# Mutating a nanobody against a Sphingomonas DUF3887 protein

The target is a DUF3887 domain-containing protein from Sphingomonas: MRLGLIAVAALTMTTAATGQTAEQGQYASQLRTMLTAVAGGTCPEALMGEGLLKACREQLPQMAPAIKAAGAIQSVKLDKAQDANGQRYEKYTVSFASGKPSTWVIGGLKDGRFEAVYSLGD

The starting nanobody, numbered sequentially rather than by an antibody scheme, is: DVQLVESGGGLVQPGGSLRLSCAASGFTLSTYANGWFRQAPGKEREFIGAITRGDGSTYYAVSEKGRFTISRDNSKNTLYLQMNSLRPEDTAVYYCAAIYASGFFRPPASAYDYWGQGTLVTVSS

Structure prediction before any mutation:
Amino acid sequence: MRLGLIAVAALTMTTAATGQTAEQGQYASQLRTMLTAVAGGTCPEALMGEGLLKACREQLPQMAPAIKAAGAIQSVKLDKAQDANGQRYEKYTVSFASGKPSTWVIGGLKDGRFEAVYSLGD
Amino acid sequence: DVQLVESGGGLVQPGGSLRLSCAASGFTLSTYANGWFRQAPGKEREFIGAITRGDGSTYYAVSEKGRFTISRDNSKNTLYLQMNSLRPEDTAVYYCAAIYASGFFRPPASAYDYWGQGTLVTVSS
């Protein structure tokens, strides 16, 4: 059994400079807004469904100082988008001024509000 | 052949204590965040608390603070829920679950990768 490596097309197809929507995904600005608001000590009700808002408020005392300590958001880069149970989820690498990136998932959009925002390990 | 199996449920009197176990097979539990949920008859599944992957920091729903303790024994690949001062309203089916995530904001139940089948806890005299 032989594995053929086809690595040619991926390196020359970086169009990040030409297509913001193609590189950002659909939820990058809302994720940035949520993380910025939480660092400032608020849970943005306009973006959060009832369950997410409750979880945000319960965790805010721990989350706000942690995200604030990470510093300003330097970039929000789409890693992957997928659908689960008829709902879209997007995974992003978020880089902070502290230099420690973190991975976040945002999704479950319903009536303009998200059902889920959470960080992945690493 | 990934599996989570809860055990330790049963009948307990009000004010009593119970320890639930969740044994994982087919994967290493500590490479995932692990959560406990419960579902009372006629109610939606309710988050109890979670333990982070790796270092094992815990956090709980505000309503359960102080009565319930989550721990993980990595050498046994097993998650625990210690429940104290039990009340009739704690009667529910208890589930463990695993997700490849750290929880700044809790993932929804639908985001968890693996679930146990549940163990019934009944708090009654």

Every structure and outcome here is a computed prediction, and none has been measured.

## The CDR3 and CDR2 loops

How does S110G alter the way the binder recognises the target? Predicted recognition is about the same. The starting design has no reliable placement on the target, so CDR3 Ser110 has no contacts to compare. Glycine removes the side chain and frees the backbone, but it forms no consistent contact. The starting design remains the parent sequence, the best so far and the basis for the next mutant.

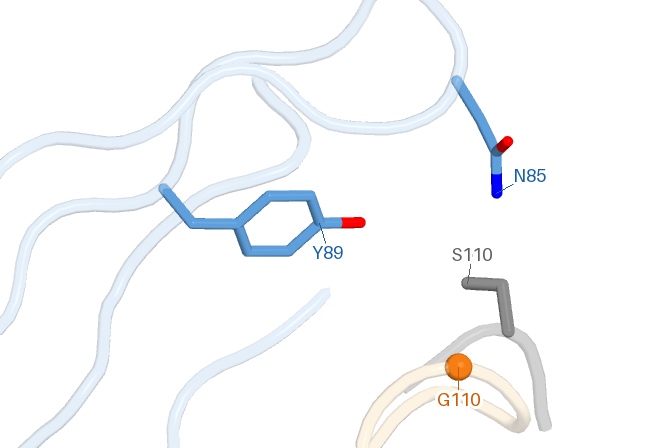
S110G is shown with the old side chain in gray, the new residue in orange, and target Asn85 and Tyr89 in blue. Each close-up shows one of several predicted models, with close polar atoms joined by dashes; the text counts only contacts that most of the models share.

Does P107G reduce binding to the target? Yes, predicted binding falls, and Pro107 stays. Neither version docks convincingly, so contacts cannot explain the difference. Proline restricts the backbone whereas glycine loosens it, and a more flexible CDR3 may be harder to hold in a binding shape.

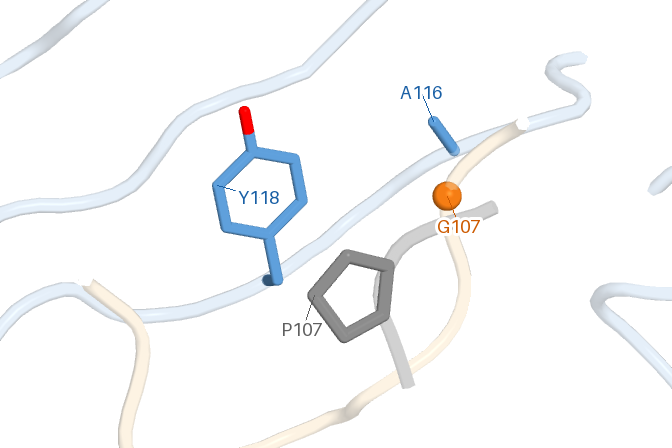
P107G is shown with target Ala116 and Tyr118.

Is R53L tolerated without loss of affinity? No, affinity is predicted to drop, and Arg53 stays. This CDR2 mutation exchanges a charged hydrogen-bond donor for a shorter hydrocarbon side chain. The polar group may be useful, but with both poses uncertain, no specific contact accounts for the loss.

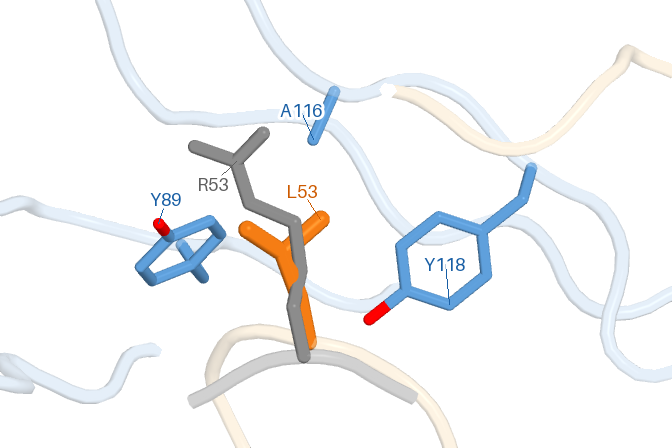
R53L is shown with target Tyr89, Ala116 and Tyr118, with the old binder laid onto the new pose.

## The middle of CDR3

Should F104Y be considered a gain-of-binding mutation? Yes, it gains binding in the model. The binder's placement is uncertain with Phe104, whereas Tyr104 rests against Met63 and Ala66 in a helical part of the target. An aromatic ring suits these nonpolar side chains, and the added hydroxyl may make an exposed ring edge more compatible with water. That is an inference, since no hydrogen bond to the target appears. The mutant becomes the parent sequence.

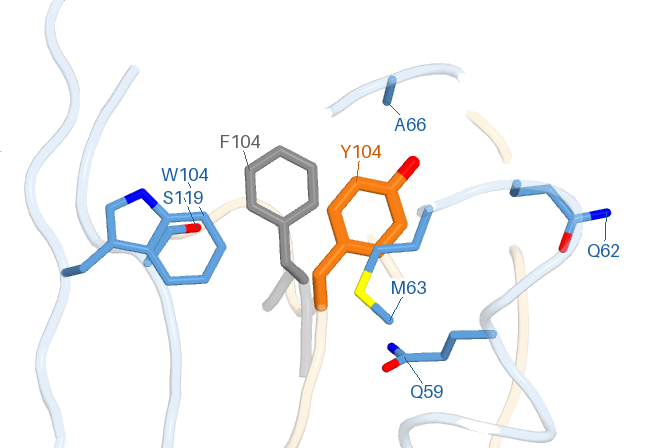
F104Y is shown with target residues including Gln62, Met63, Ala66 and Trp104.

What does A101P do to recognition of the target? Predicted recognition becomes far worse. Binder Ala101 lies against Leu120 on a target strand, while the proline mutant has no dependable pose. Proline removes a backbone NH and constrains the chain, which may distort this stretch of CDR3. Ala101 is retained.

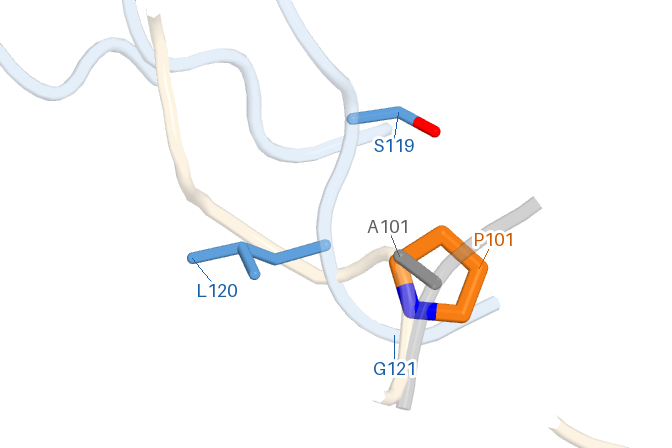
The A101P mutant is laid onto the earlier design's pose, with target Ser119, Leu120 and Gly121.

Does R106M reduce binding? No, it increases predicted binding. Binder Arg106 touches target Gly51 and shares a backbone hydrogen bond with target Val117. Methionine keeps both and also reaches Leu52 and Ala55 on the target helix, a nonpolar patch that probably suits an uncharged, flexible side chain better.

Nearby contacts shift too. Binder Ser102 gains a backbone-to-backbone hydrogen bond with target Ser119, while binder Ile99 leaves target Leu120 and the backbone of binder Gly103 loses its bond to target Gln59. R106M joins F104Y in the parent sequence.

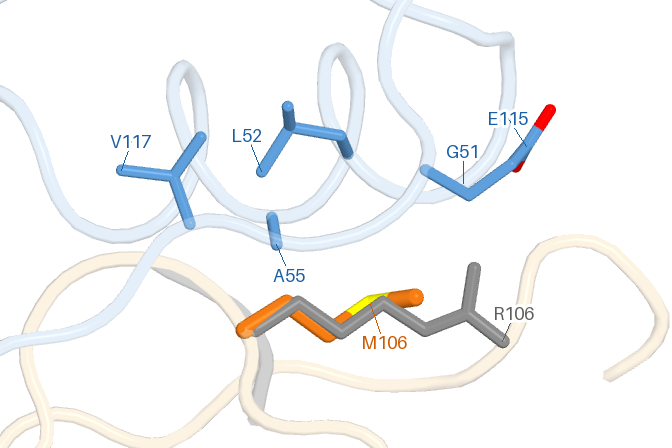
R106M is shown with target Gly51, Leu52, Ala55, Glu115 and Val117.

## CDR2 and the target's helical face

Is T52Q tolerated without loss of affinity? Yes, with predicted affinity essentially unchanged. Binder Thr52 only grazes target Gln59, and the longer glutamine forms a hydrogen bond to it. The cost of ordering that side chain and displacing its water may cancel the benefit. The parent sequence keeps Thr52.

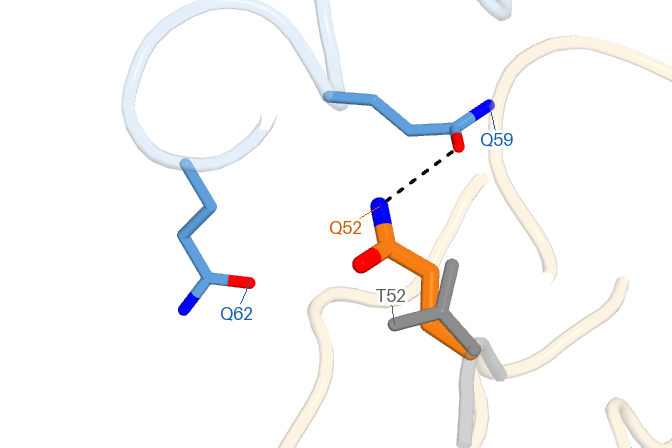
T52Q is shown with target Gln59 and Gln62.

Does Y59L count as a gain-of-binding mutation? No, it brings a large predicted loss. Binder Tyr59 lies across target Ala55, Glu58 and Gln59, but with leucine the model cannot place the binder reliably. A broad, flat ring with a polar tip probably covers this partly polar surface better than a shorter, branched side chain. Tyr59 stays.

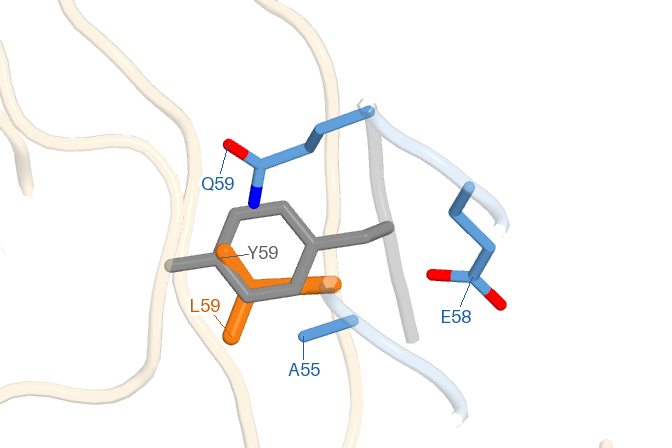
Y59L is shown with target Ala55, Glu58 and Gln59.

## CDR3 and the target's helices and strands

How does M106D change recognition? It worsens greatly in the prediction. Binder Met106 contacts target Gly51, Leu52 and Ala55 and pairs its backbone with target Val117, whereas the aspartate mutant has no settled pose. A short carboxylate would be costly to bury here. Since methionine also outperforms arginine, the site appears to prefer a nonpolar side chain to either charge, and Met106 is kept.

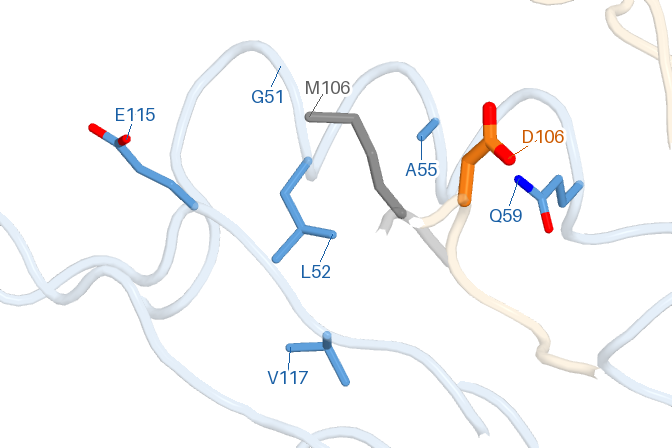
M106D is shown with target residues including Gly51, Leu52, Ala55 and Val117.

Does I99L weaken binding? Yes, computed binding falls sharply. In the parent sequence, binder Ile99 sits against target Tyr118, and with leucine the docking becomes uncertain. The two side chains have the same size and similar hydrophobicity, so the position of the branch may matter for packing or loop shape. Ile99 remains.

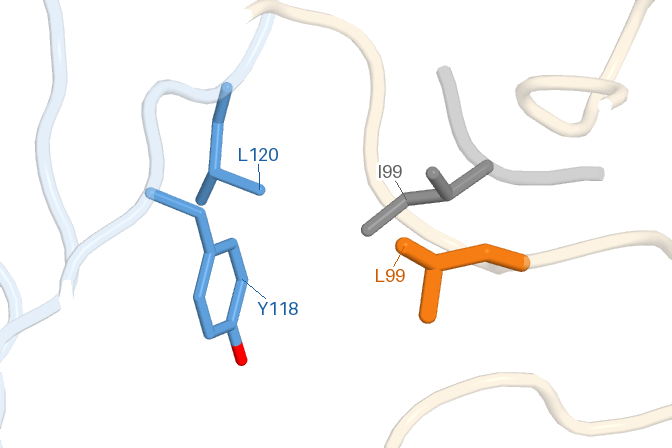
I99L is shown with target Tyr118 and Leu120.

Can the binder accept F105I without losing affinity? No, expected affinity is far lower. Binder Phe105 nestles among target Val38, Met48, Leu52, Cys56, Met63, Trp104 and Val117, and its backbone hydrogen-bonds to target Gln59. The mutant has no trustworthy placement. Isoleucine is also hydrophobic, but probably lacks the reach and flat shape needed to fill this pocket. Phe105 is retained.

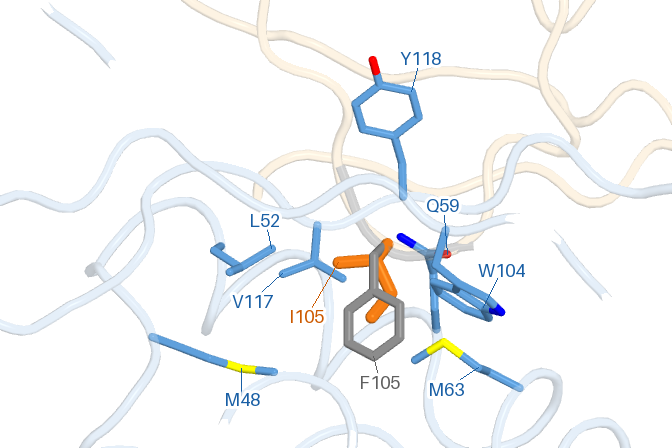
F105I is shown with target residues including Met48, Leu52, Met63, Trp104 and Val117.

Should D113M be considered a gain-of-binding mutation? No, it loses much of its predicted binding. Binder Asp113 has no persistent contact with the target, yet methionine leaves the whole pose in doubt. Interface contacts do not explain this, though aspartate may help shape the base of CDR3. Asp113 stays.

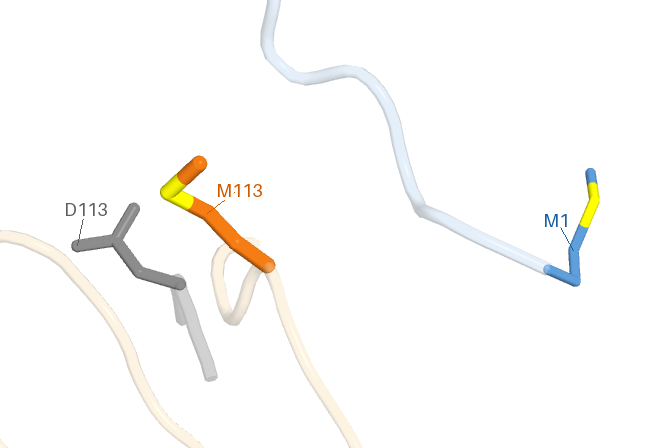
D113M is shown with target Met1.

How does A101V affect recognition? Modelled recognition is much poorer. Binder Ala101 now only brushes target Ser119, Leu120 and Gly121, and the valine mutant finds no clear docking position. Valine and proline are both larger than alanine and more restrictive of the backbone, so either might disturb the neighbouring backbone hydrogen bonds to the target. The parent sequence is unchanged.

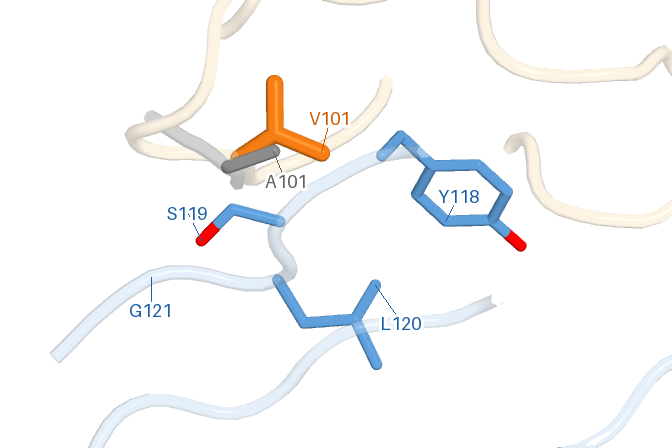
A101V is shown with target Tyr118, Ser119, Leu120 and Gly121.

## Around target Gln59 and Gln62

Does S57I reduce binding to the target? No, binding is predicted to increase. In CDR2, Ser57 hydrogen-bonds to target Gln62 through both backbone and side chain. Ile57 trades those bonds for packing against target Gln59 and Gln62. Exposed hydrogen bonds compete with water, so covering the carbon portions of these glutamines may be worth more. S57I enters the parent sequence.

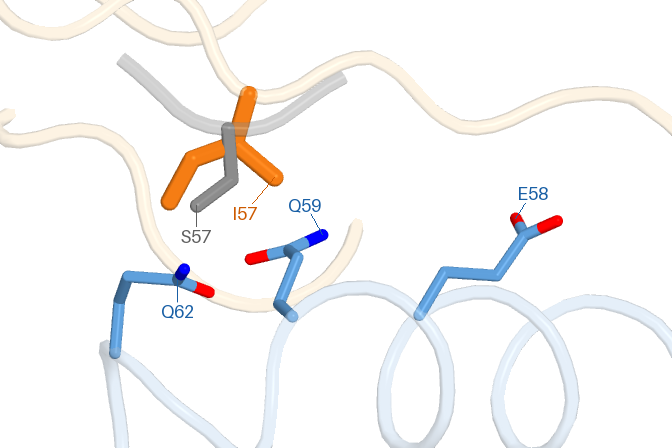
S57I is shown with target Glu58, Gln59 and Gln62.

Is F105V tolerated without loss of affinity? No, the predicted loss is large. Binder Phe105 still occupies the pocket that includes target Leu52, Met63, Trp104 and Val117, with its backbone bonded to target Gln59. Valine yields no reliable pose. As with isoleucine, a smaller branched side chain probably leaves the pocket underfilled, and Phe105 is kept.

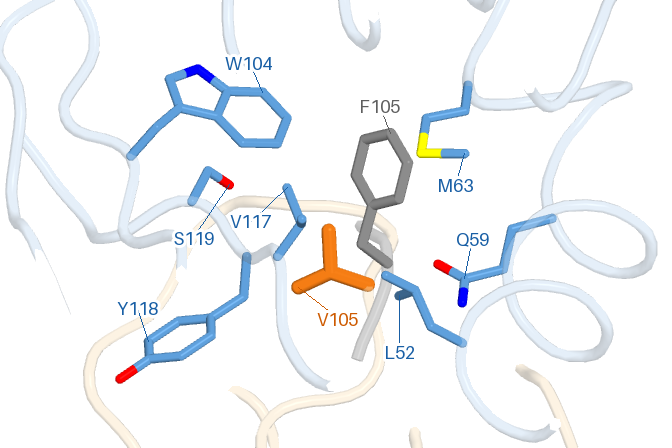
F105V is shown with target residues including Leu52, Met63, Trp104 and Val117.

## The whole interface

The best design carries F104Y, R106M and S57I. It is predicted to be far better than the start, although confidence in its interface is only moderate.

Its sequence is: DVQLVESGGGLVQPGGSLRLSCAASGFTLSTYANGWFRQAPGKEREFIGAITRGDGITYYAVSEKGRFTISRDNSKNTLYLQMNSLRPEDTAVYYCAAIYASGYFMPPASAYDYWGQGTLVTVSS

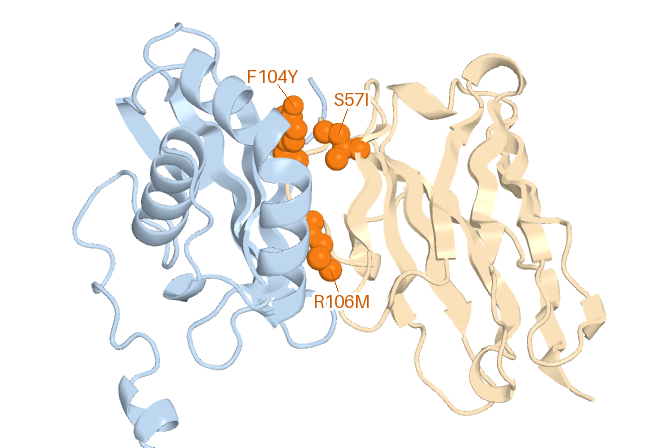
The final complex is shown with the target in pale blue, the binder in pale orange, and the side chains changed by S57I, F104Y and R106M as orange spheres.

The predictions favor a binder with a hydrophobic centre in CDR3. Phe105 fills the pocket between the target's helices and strands. Beside it, Tyr104 covers target Met63 and Ala66, and uncharged Met106 covers target Gly51, Leu52 and Ala55.

Along the target's strand and adjoining loop, they favor backbone pairing from binder Met106, Ser102 and Tyr100 to target Val117, Ser119 and Gly121, respectively, with a small alanine at binder position 101. Binder Ile99, Pro107, Pro108 and Ala111 supply nonpolar packing around target Tyr118, and binder Arg53 hydrogen-bonds to the backbone of target Gly121. On the helical face, the preferred CDR2 side chains are aromatic Tyr59 and hydrophobic Ile57, with framework Tyr60 and Val62 extending the contact.

The predictions argue against smaller branched residues at binder positions 59 and 105, charge at 106, and proline or valine at 101. They also disfavor leucine at 53 or 99, glycine at 107, and methionine at 113, even though Asp113 makes no lasting contact with the target.